Designing a minibinder for ribose-5-phosphate isomerase A

The target is ribose-5-phosphate isomerase A from Coxiella burnetii, an enzyme of the pentose phosphate pathway. The site runs from a lysine-rich helical patch, past a glycine-containing loop, to a stretch of exposed strands.

Target sequence: MSKNELKKAAAMEAIQFVKNVNIVGVGTGSTVNYFIDALAEIKHQIEGAVASSVATENRLKEHRIPVVDLNSVSNVDVYVDGADEFNKHFYLTKGGGGALTREKIIAAAAKRFICIVDESKQVDVLGQFPLPIEVIPMARSFVAREIVKLKGDPVYRQGFTTDNGNVILDIHNLTILNPVELEAILNNIPGVIANGLFAQQPADDLLIGTPAGVQLHHRK

The starting design is a helical minibinder of 94 residues: MSKLNKLIEKVKEESKKLVEKKDYAGLLKLVGEAYGETMKMIMNDELDNEEEKRGLKFMGVLLKIQILLEAGSLSEEKYEEFVSELDKIIAEGQ

This is the structural model for those sequences.
């Protein structure tokens, strides 16, 4: 099976968790696009979707799925999103596509976070994929220097602006042995808006596409 | 030739011209654009699993020369190492 077939299988399996919920949070990326396409088939069973990016919002609207403002809802029942890496503790690296800030906000607001991935995203130690950090433009160089003190190698993502008007630094050469601690340290640097570690609030469930079928793992 | 190898070859050929002209600002721009393009290929699923590993390695090589360029310390020896690493990544995909 191709990587895309495994992603699609995981995305299709996620539909059972959003049947008859009111508000669905919807992530960003290629695996999530398969989920959005499948969500269109059951759109009458939900009240609306909160989008994690302009790209996701546009795709939801193309399917006539109601898009709602996070500020207009009291709860997000289920958040569905992919990841760039995951480990056995349900910790994630996210933000390769640059949507990490809104993804983190919606994940934090949701009652349940279901992560949909193919098996190639599993790692023992996070950091093989460069860790994205969203930074206010004026702080780019200062934050980069602070990252070097943490033994990371920052790369400015040239030509890219987030949906929030900010820039991305990708941190290379990390061996992330304590993701919860590093997530907090990075967020405390002045000028950092959010970072791609999802460890303080990890995924609640993993749906992992494999050639042998989709595997479901519960954190709790 | 794979899409990733085409990009790496483009960087190799254009970087040679820029170094010969001592256009290090242009080289820094080329490196940043290639980094972003490689990330897009990965995020858009344009690369299979083995190509993705090579793409991440390519991004690491781009990081190394970016560091040297930002420090104003790119030597002929370090540029030759950069080209050698690019050739190695290309060969791994054949």
């Amino acid at each position: 099976m191709s990587k895309n077939e495994l992603k699609k299988a995981a995305a299709m399996e996620a539909i059972q968790f959003v049947k008859n919920v009111n508000i669905v949070g919807v992530g960003t990326g290629s695996t999530v696009n398969y989920f959005i396409d499948a969500l269109a088939e059951i759109k009458h069973q939900i009240e609306g979707a909160v989008a994690s990016s302009v790209a996701t919002e546009n795709r939801l609207k193309e399917h006539r799925i109601p898009v709602v403002d996070l500020n207009s809802v009291s709860n997000v029942d289920v958040y569905v999103d992919g990841a760039d890496e995951f480990n056995k503790h349900f910790y994630l690296t996210k933000g390769g596509g640059g949507a990490l800030t809104r993804e983190k906000i919606i994940a934090a607001a949701a009652k349940r976070f279901i992560c949909i991935v193919d098996e190639s995203k599993q790692v023992d130690v996070l950091g093989q994929f460069p860790l994205p950090i969203e930074v206010i433009p004026m702080a780019r160089s200062f934050v980069a220097r602070e990252i070097v003190k943490l033994k990371g190698d920052p790369v400015y993502r040239q030509g890219f602006t987030t949906d929030n008007g900010n820039v991305i630094l990708d941190i290379h050469n990390l061996t992330i042995l304590n993701p919860v601690e590093l997530e907090a340290i990075l967020n405390n640097i002045p000028g950092v808006i959010a970072n791609g570690l999802f460890a303080q609030q990890p995924a609640d469930d993993l749906l992992i596409g494999t050639p042998a079928g989709v595997q479901l793992h519960h954190r709790k | 030739m794979s899409k990733l190898n085409k990009l790496i070859e483009k960087v190799k050929e254009e970087s040679k011209k820029l170094v010969e002209k001592k256009d290090y600002a242009g080289l820094l721009k080329l490196v940043g654009e290639a980094y972003g393009e490689t990330m897009k290929m990965i995020m858009n699923d344009e690369l299979d699993n083995e190509e993705e590993k090579r793409g991440l390695k390519f991004m690491g090589v781009l990081l190394k020369i970016q560091i040297l360029l930002e420090a104003g310390s790119l030597s002929e020896e370090k540029y030759e190492e950069f080209v050698s690493e690019l050739d190695k990544i290309i060969a791994e995909g054949q």

All structures and effects on binding described here are computed, so they are plausible guesses rather than measurements.

At the start, the binder's Y35, M59 and M63-to-be are best pictured by helix: Y35 on helix 2, and M59 and L63 on helix 3, gather around the target's H172. Further along helix 2, M39 and M43 rest on the target's F129. The binder's D45 and L47, in the connecting loop, and nearby E52 meet the target's lysines K3 and K7. Each variant makes substitutions in the best binder so far, the incumbent, and is compared with it.

The I42->F and D48->Y variant's predicted affinity sinks far below the incumbent's. I42 on helix 2 only grazes the target's F129, and D48 in the loop only grazes its K3. Aromatic rings could in principle fill such gaps, but the variant has no reliable modelled placement, so contacts cannot explain the loss.

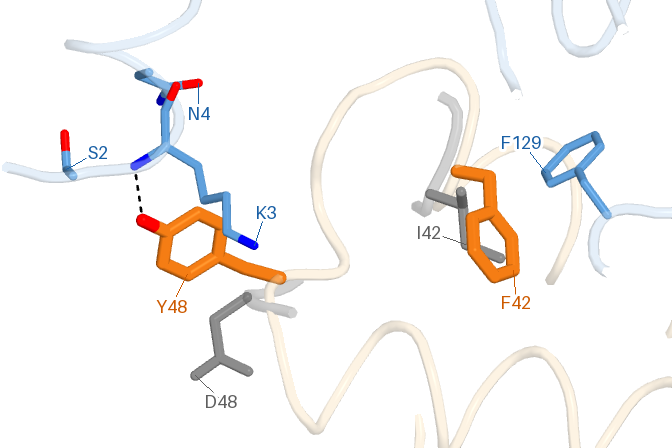
I42->F and D48->Y near the target's K3, N4 and F129, with old side chains in gray, new ones in orange and target residues in blue. In every panel, a dashed line is a polar contact in that particular model; a bond that most other predictions lack is treated as absent in the text.

If the binder undergoes D45->N and L56->Y, its complex is expected to form far less readily. D45 makes a salt bridge with the target's K7 and a hydrogen bond to its S30, while L56 on helix 3 skims the target loop around F129. Asparagine removes a charge and tyrosine adds bulk. Either could matter, but no dependable complex emerges to show how.

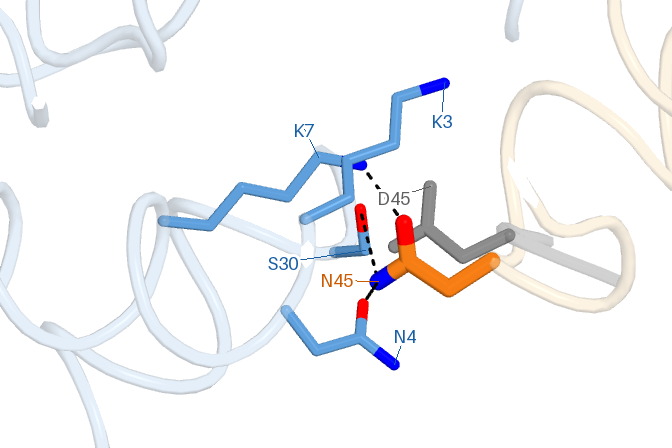
D45->N beside the target's K3, K7 and S30.

With D45->L and L63->M, the binder is predicted to grip the target about the same, and the incumbent stays. L45 trades the salt bridge and hydrogen bond for packing against the target's N4, K7 and S30. M63 keeps leucine's target partners, D153, V155 and H172. Elsewhere, the binder's E52 gains a salt bridge to the target's K121, and its M59 slips off H172, so gains and losses may cancel.

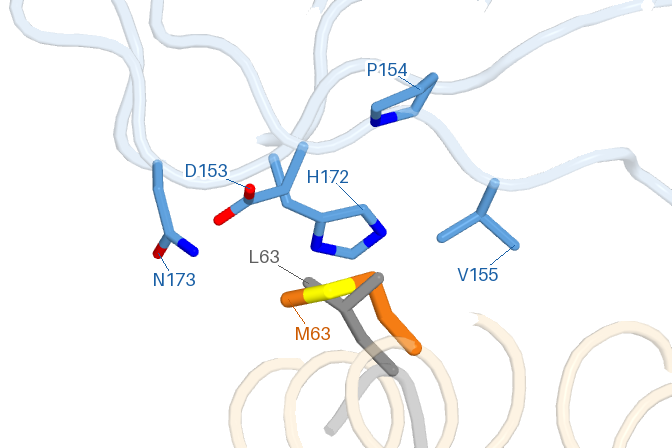
L63->M beside the target's D153, V155 and H172.

The G32->Q and K88->E variant's computed affinity falls far below the incumbent's. On helix 2, Q32 hydrogen bonds to the target's Q158, which glycine hardly reaches, but the binder's Y35 stops packing against the target's D170. Position 88 on helix 4 has no lasting target contact either way. Disturbing Y35 may outweigh the new bond, though the charge reversal could also contribute.

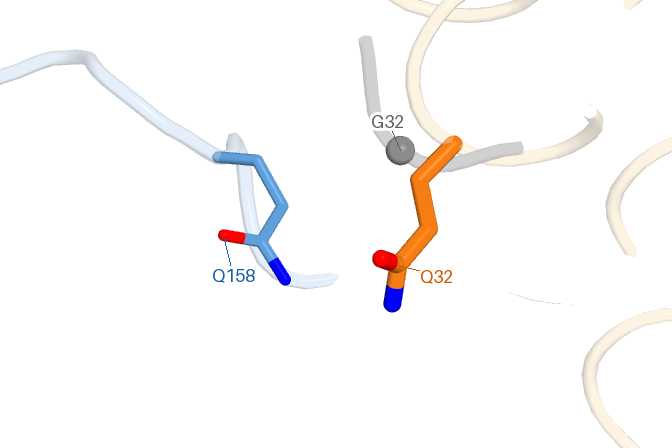
G32->Q beside the target's Q158.

After D45->H and L47->W, the complex is predicted to form much less readily. In the incumbent, these loop residues hold the target's K7 by charge and its K3 through the binder backbone. The variant cannot be placed with any certainty. Losing the acid while adding two rings may spoil the loop's fit.

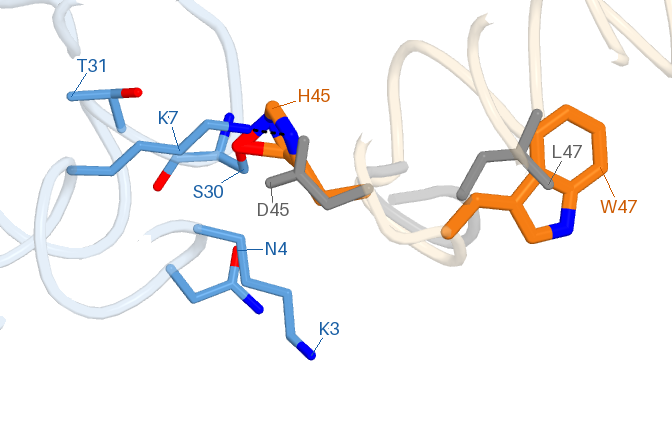
D45->H and L47->W near the target's K3, K7 and S30.

With M43->R and N49->S, the modelled grip is far worse. M43 lies against the target's G96, G97 and F129, and N49 on helix 3 brushes its K3 and S120. A long, charged arginine may be hard to accommodate against the glycines, but without a trustworthy structure that remains an inference.

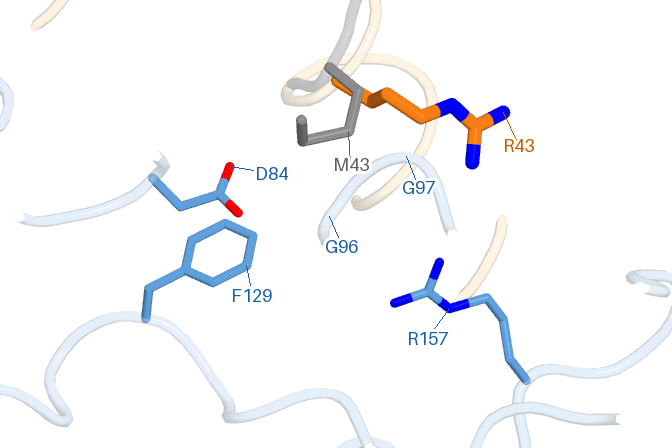
M43->R near the target's D84, G96, G97 and F129.

The M59->L and L63->M variant's predicted affinity rises far above the incumbent's, and both substitutions are carried forward. Where M59 packs against the target's H172, L59 only skims that residue and P130. M63 retains the same strand partners, and the binder's I67 now reaches the target's D153. These modest shifts do not explain so large a gain. Compact leucine and flexible methionine may together let helix 3 settle better.

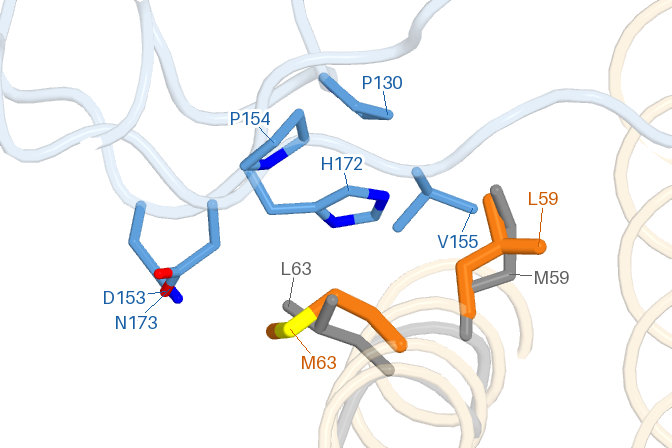
M59->L and L63->M near the target's P130, D153, V155 and H172.

If the binder takes Y35->E and L47->T, its complex is expected to form far less readily. Y35 packs against the target's V155, D170 and H172 and hydrogen bonds to the latter two, while L47's backbone bonds to the target's K3. No clear binding arrangement survives. Glutamate is the likelier culprit, since it removes the ring and brings a negative charge toward D170.

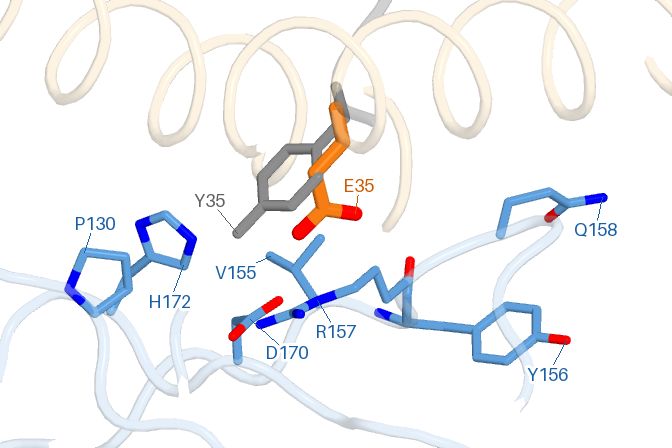
Y35->E among the target's V155, D170 and H172.

With D48->F and L59->I, the binder is predicted to hold the target far more weakly. The old contacts are light, from D48 to the target's K3 and from L59 to its P130 and H172, and the new ones cannot be reliably modelled. An exposed phenylalanine in the loop could be costly, as could beta-branched isoleucine, which suits a helix less well than leucine.

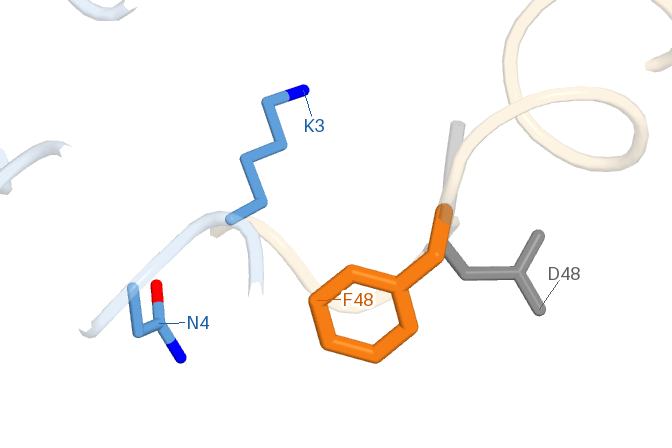
D48->F beside the target's K3 and N4.

The G36->N and M43->Q variant's computed affinity climbs above the incumbent's, making it the new incumbent. Both positions lie on helix 2. G36 has no steady partner, whereas N36 hydrogen bonds to the backbone of the target's Q158. Q43 gives up methionine's contact with the target's F129, still lies against G96 and G97, and adds hydrogen bonds to the target's D84 and G97 backbone. Amides plausibly suit these spots because exposed backbone offers polar partners. Elsewhere, the binder's L28, E52 and Q66 gain contacts with the target's Q158, K121 and V155 respectively, while its I67 leaves D153.

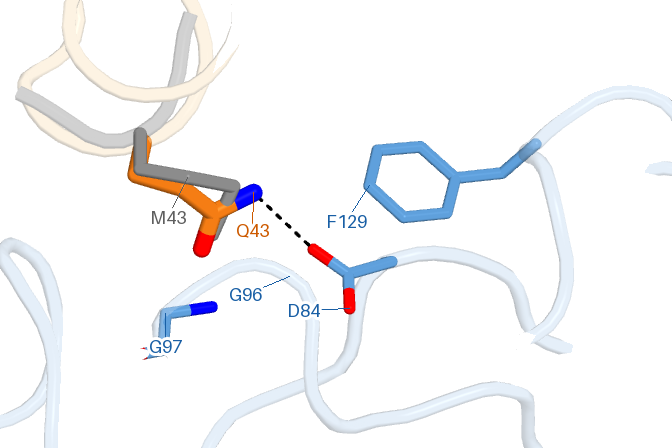
M43->Q near the target's D84, G96, G97 and F129.

After L28->R and D48->E, the complex is predicted to form less readily. On helix 2, R28 keeps the backbone hydrogen bond to the target's Q158 but loses leucine's packing there. The longer E48 now rests against the target's K3, but the binder's Q66 stops packing against the target's V155 and Q158. A looser fit around Q158 may cost more than the loop gains.

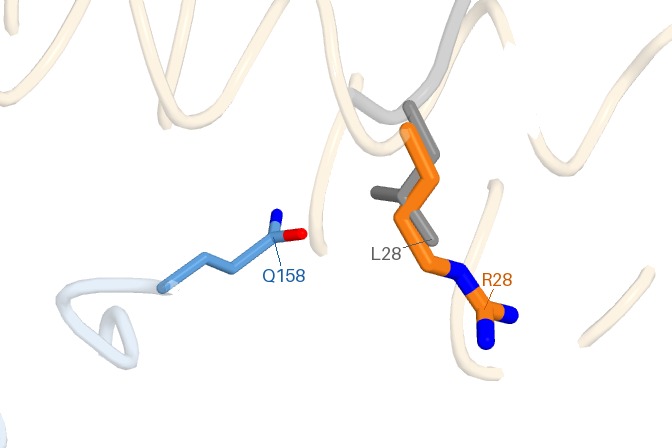
L28->R beside the target's Q158.

With N36->D and G60->N, the modelled grip is about the same, and neither is kept. D36 loses the bond to the target's Q158 backbone, perhaps because aspartate lacks asparagine's hydrogen bond donor. On helix 3, N60 bonds to the target's N173, where glycine merely brushes H172. The salt bridge from the binder's E52 to the target's K121 also goes, and the exchange appears to balance out.

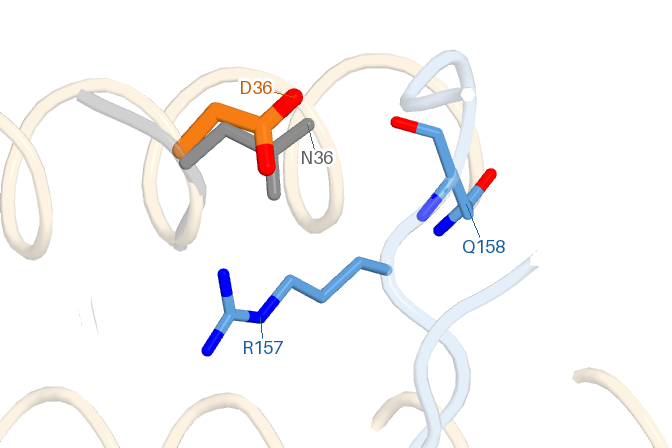
N36->D beside the target's R157 and Q158.

The D45->N and L56->Y variant, now built on the current incumbent, sinks far below it in predicted affinity. This time the contacts can be read. N45 loses the salt bridge to the target's K7 and the bond to S30, instead packing against the target's K3 and K7 and bonding to its D118 and K121. Y56 touches the target's Q128 as well as F129, where L56 now rests. Despite some gains elsewhere, the binder's Q43 and L28 lose their bonds to the target's D84 and Q158, suggesting an unfavorable shift of the whole binder.

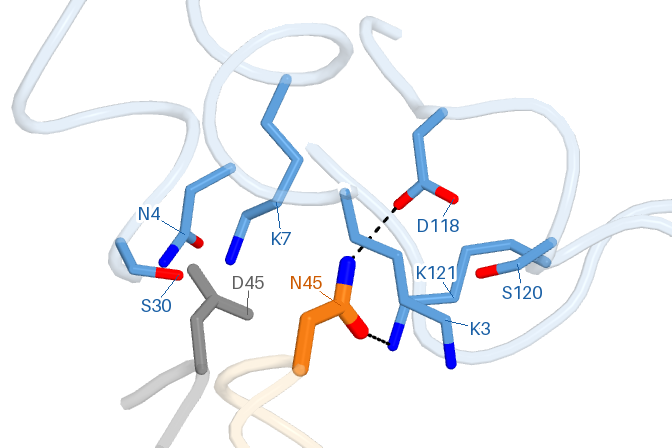
D45->N among the target's K7, S30, D118 and K121.

If the binder undergoes M39->K and Q66->A, its complex is expected to form much less readily. M39 sits against the target's G96 and F129. Q66 on helix 3 packs against the target's V155 and Q158, and hydrogen bonds to Q158 and the Y156 backbone. The variant finds no convincing position, perhaps because lysine buries a charge while alanine strips away those bonds.

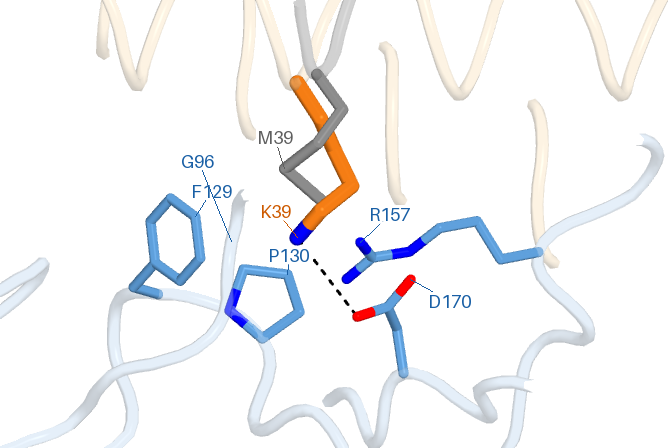
M39->K near the target's G96, F129 and R157.

With L28->F and M39->F, the predicted grip is far worse. F28 keeps leucine's contacts with the target's Q158, and F39 extends beyond the target's G96 and F129 to P130, R157 and D170. The binder's E70 gains a salt bridge to the target's R140, while its E52 and Q66 lose their contacts with the target's K121 and V155. The contacts alone do not account for the drop, though rigid rings may crowd the interface.

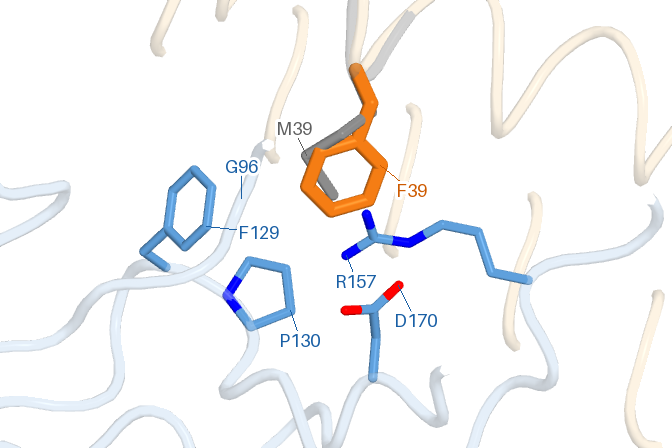
M39->F among the target's G96, F129, P130, R157 and D170.

The D48->S and L59->F variant's computed affinity drops below the incumbent's. S48, like aspartate, hardly reaches the target's K3. F59 presses against the target's P130 and H172, which leucine only skims, but the binder's Q66 loses its packing with the target's V155 and Q158. The ring may prop helix 3 away from the strands.

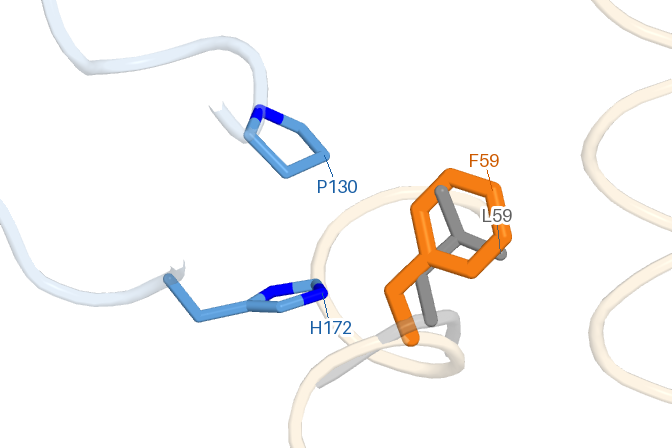
L59->F beside the target's P130 and H172.

The best design overall carries G36->N, M43->Q, M59->L and L63->M. Its interface is confidently modelled, and it is predicted to bind far better than the start.

Final sequence: MSKLNKLIEKVKEESKKLVEKKDYAGLLKLVGEAYNETMKMIQNDELDNEEEKRGLKFLGVLMKIQILLEAGSLSEEKYEEFVSELDKIIAEGQ

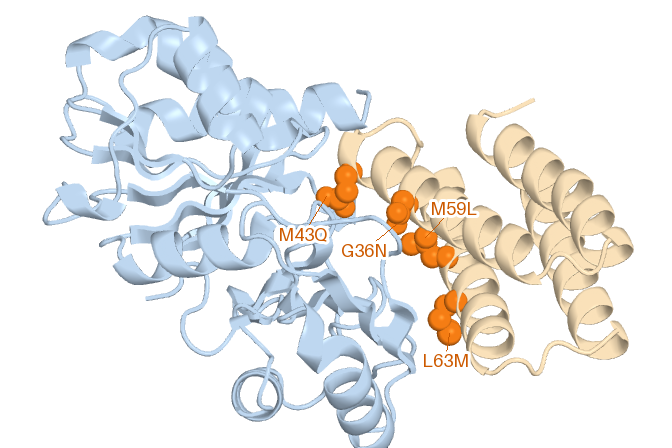
The final complex, with the target in pale blue, the binder in pale orange and side chains that differ from the start as orange spheres.

Because substitutions come in pairs, lessons about single positions are inferences. Over the target's strands, the predictions favor a binder with tyrosine at 35 to pack and hydrogen bond around D170 and H172, leucine at 59 paired with methionine at 63, and glutamine at 66 and leucine at 28 against the target's Q158. At the glycine loop and F129, they favor flexible or modest hydrophobic side chains at binder positions 39 and 56, with a glutamine at 43 that can bond to the target's D84 and backbone. Asparagine at 36 also reaches the target's backbone, though aspartate does about as well alongside asparagine at 60. Facing the target's lysines, the favored design has acids at 45 and 52, although leucine at 45 is tolerated in one pairing.

The predictions disfavor positive charges at binder positions 28, 39 and 43, an acid at 35, and added aromatic bulk, since every variant that introduces a ring fares worse. Extra contacts are no guide by themselves: the favored changes add to the interface while leaving the binder's Y35 and Q66 seated against the strands.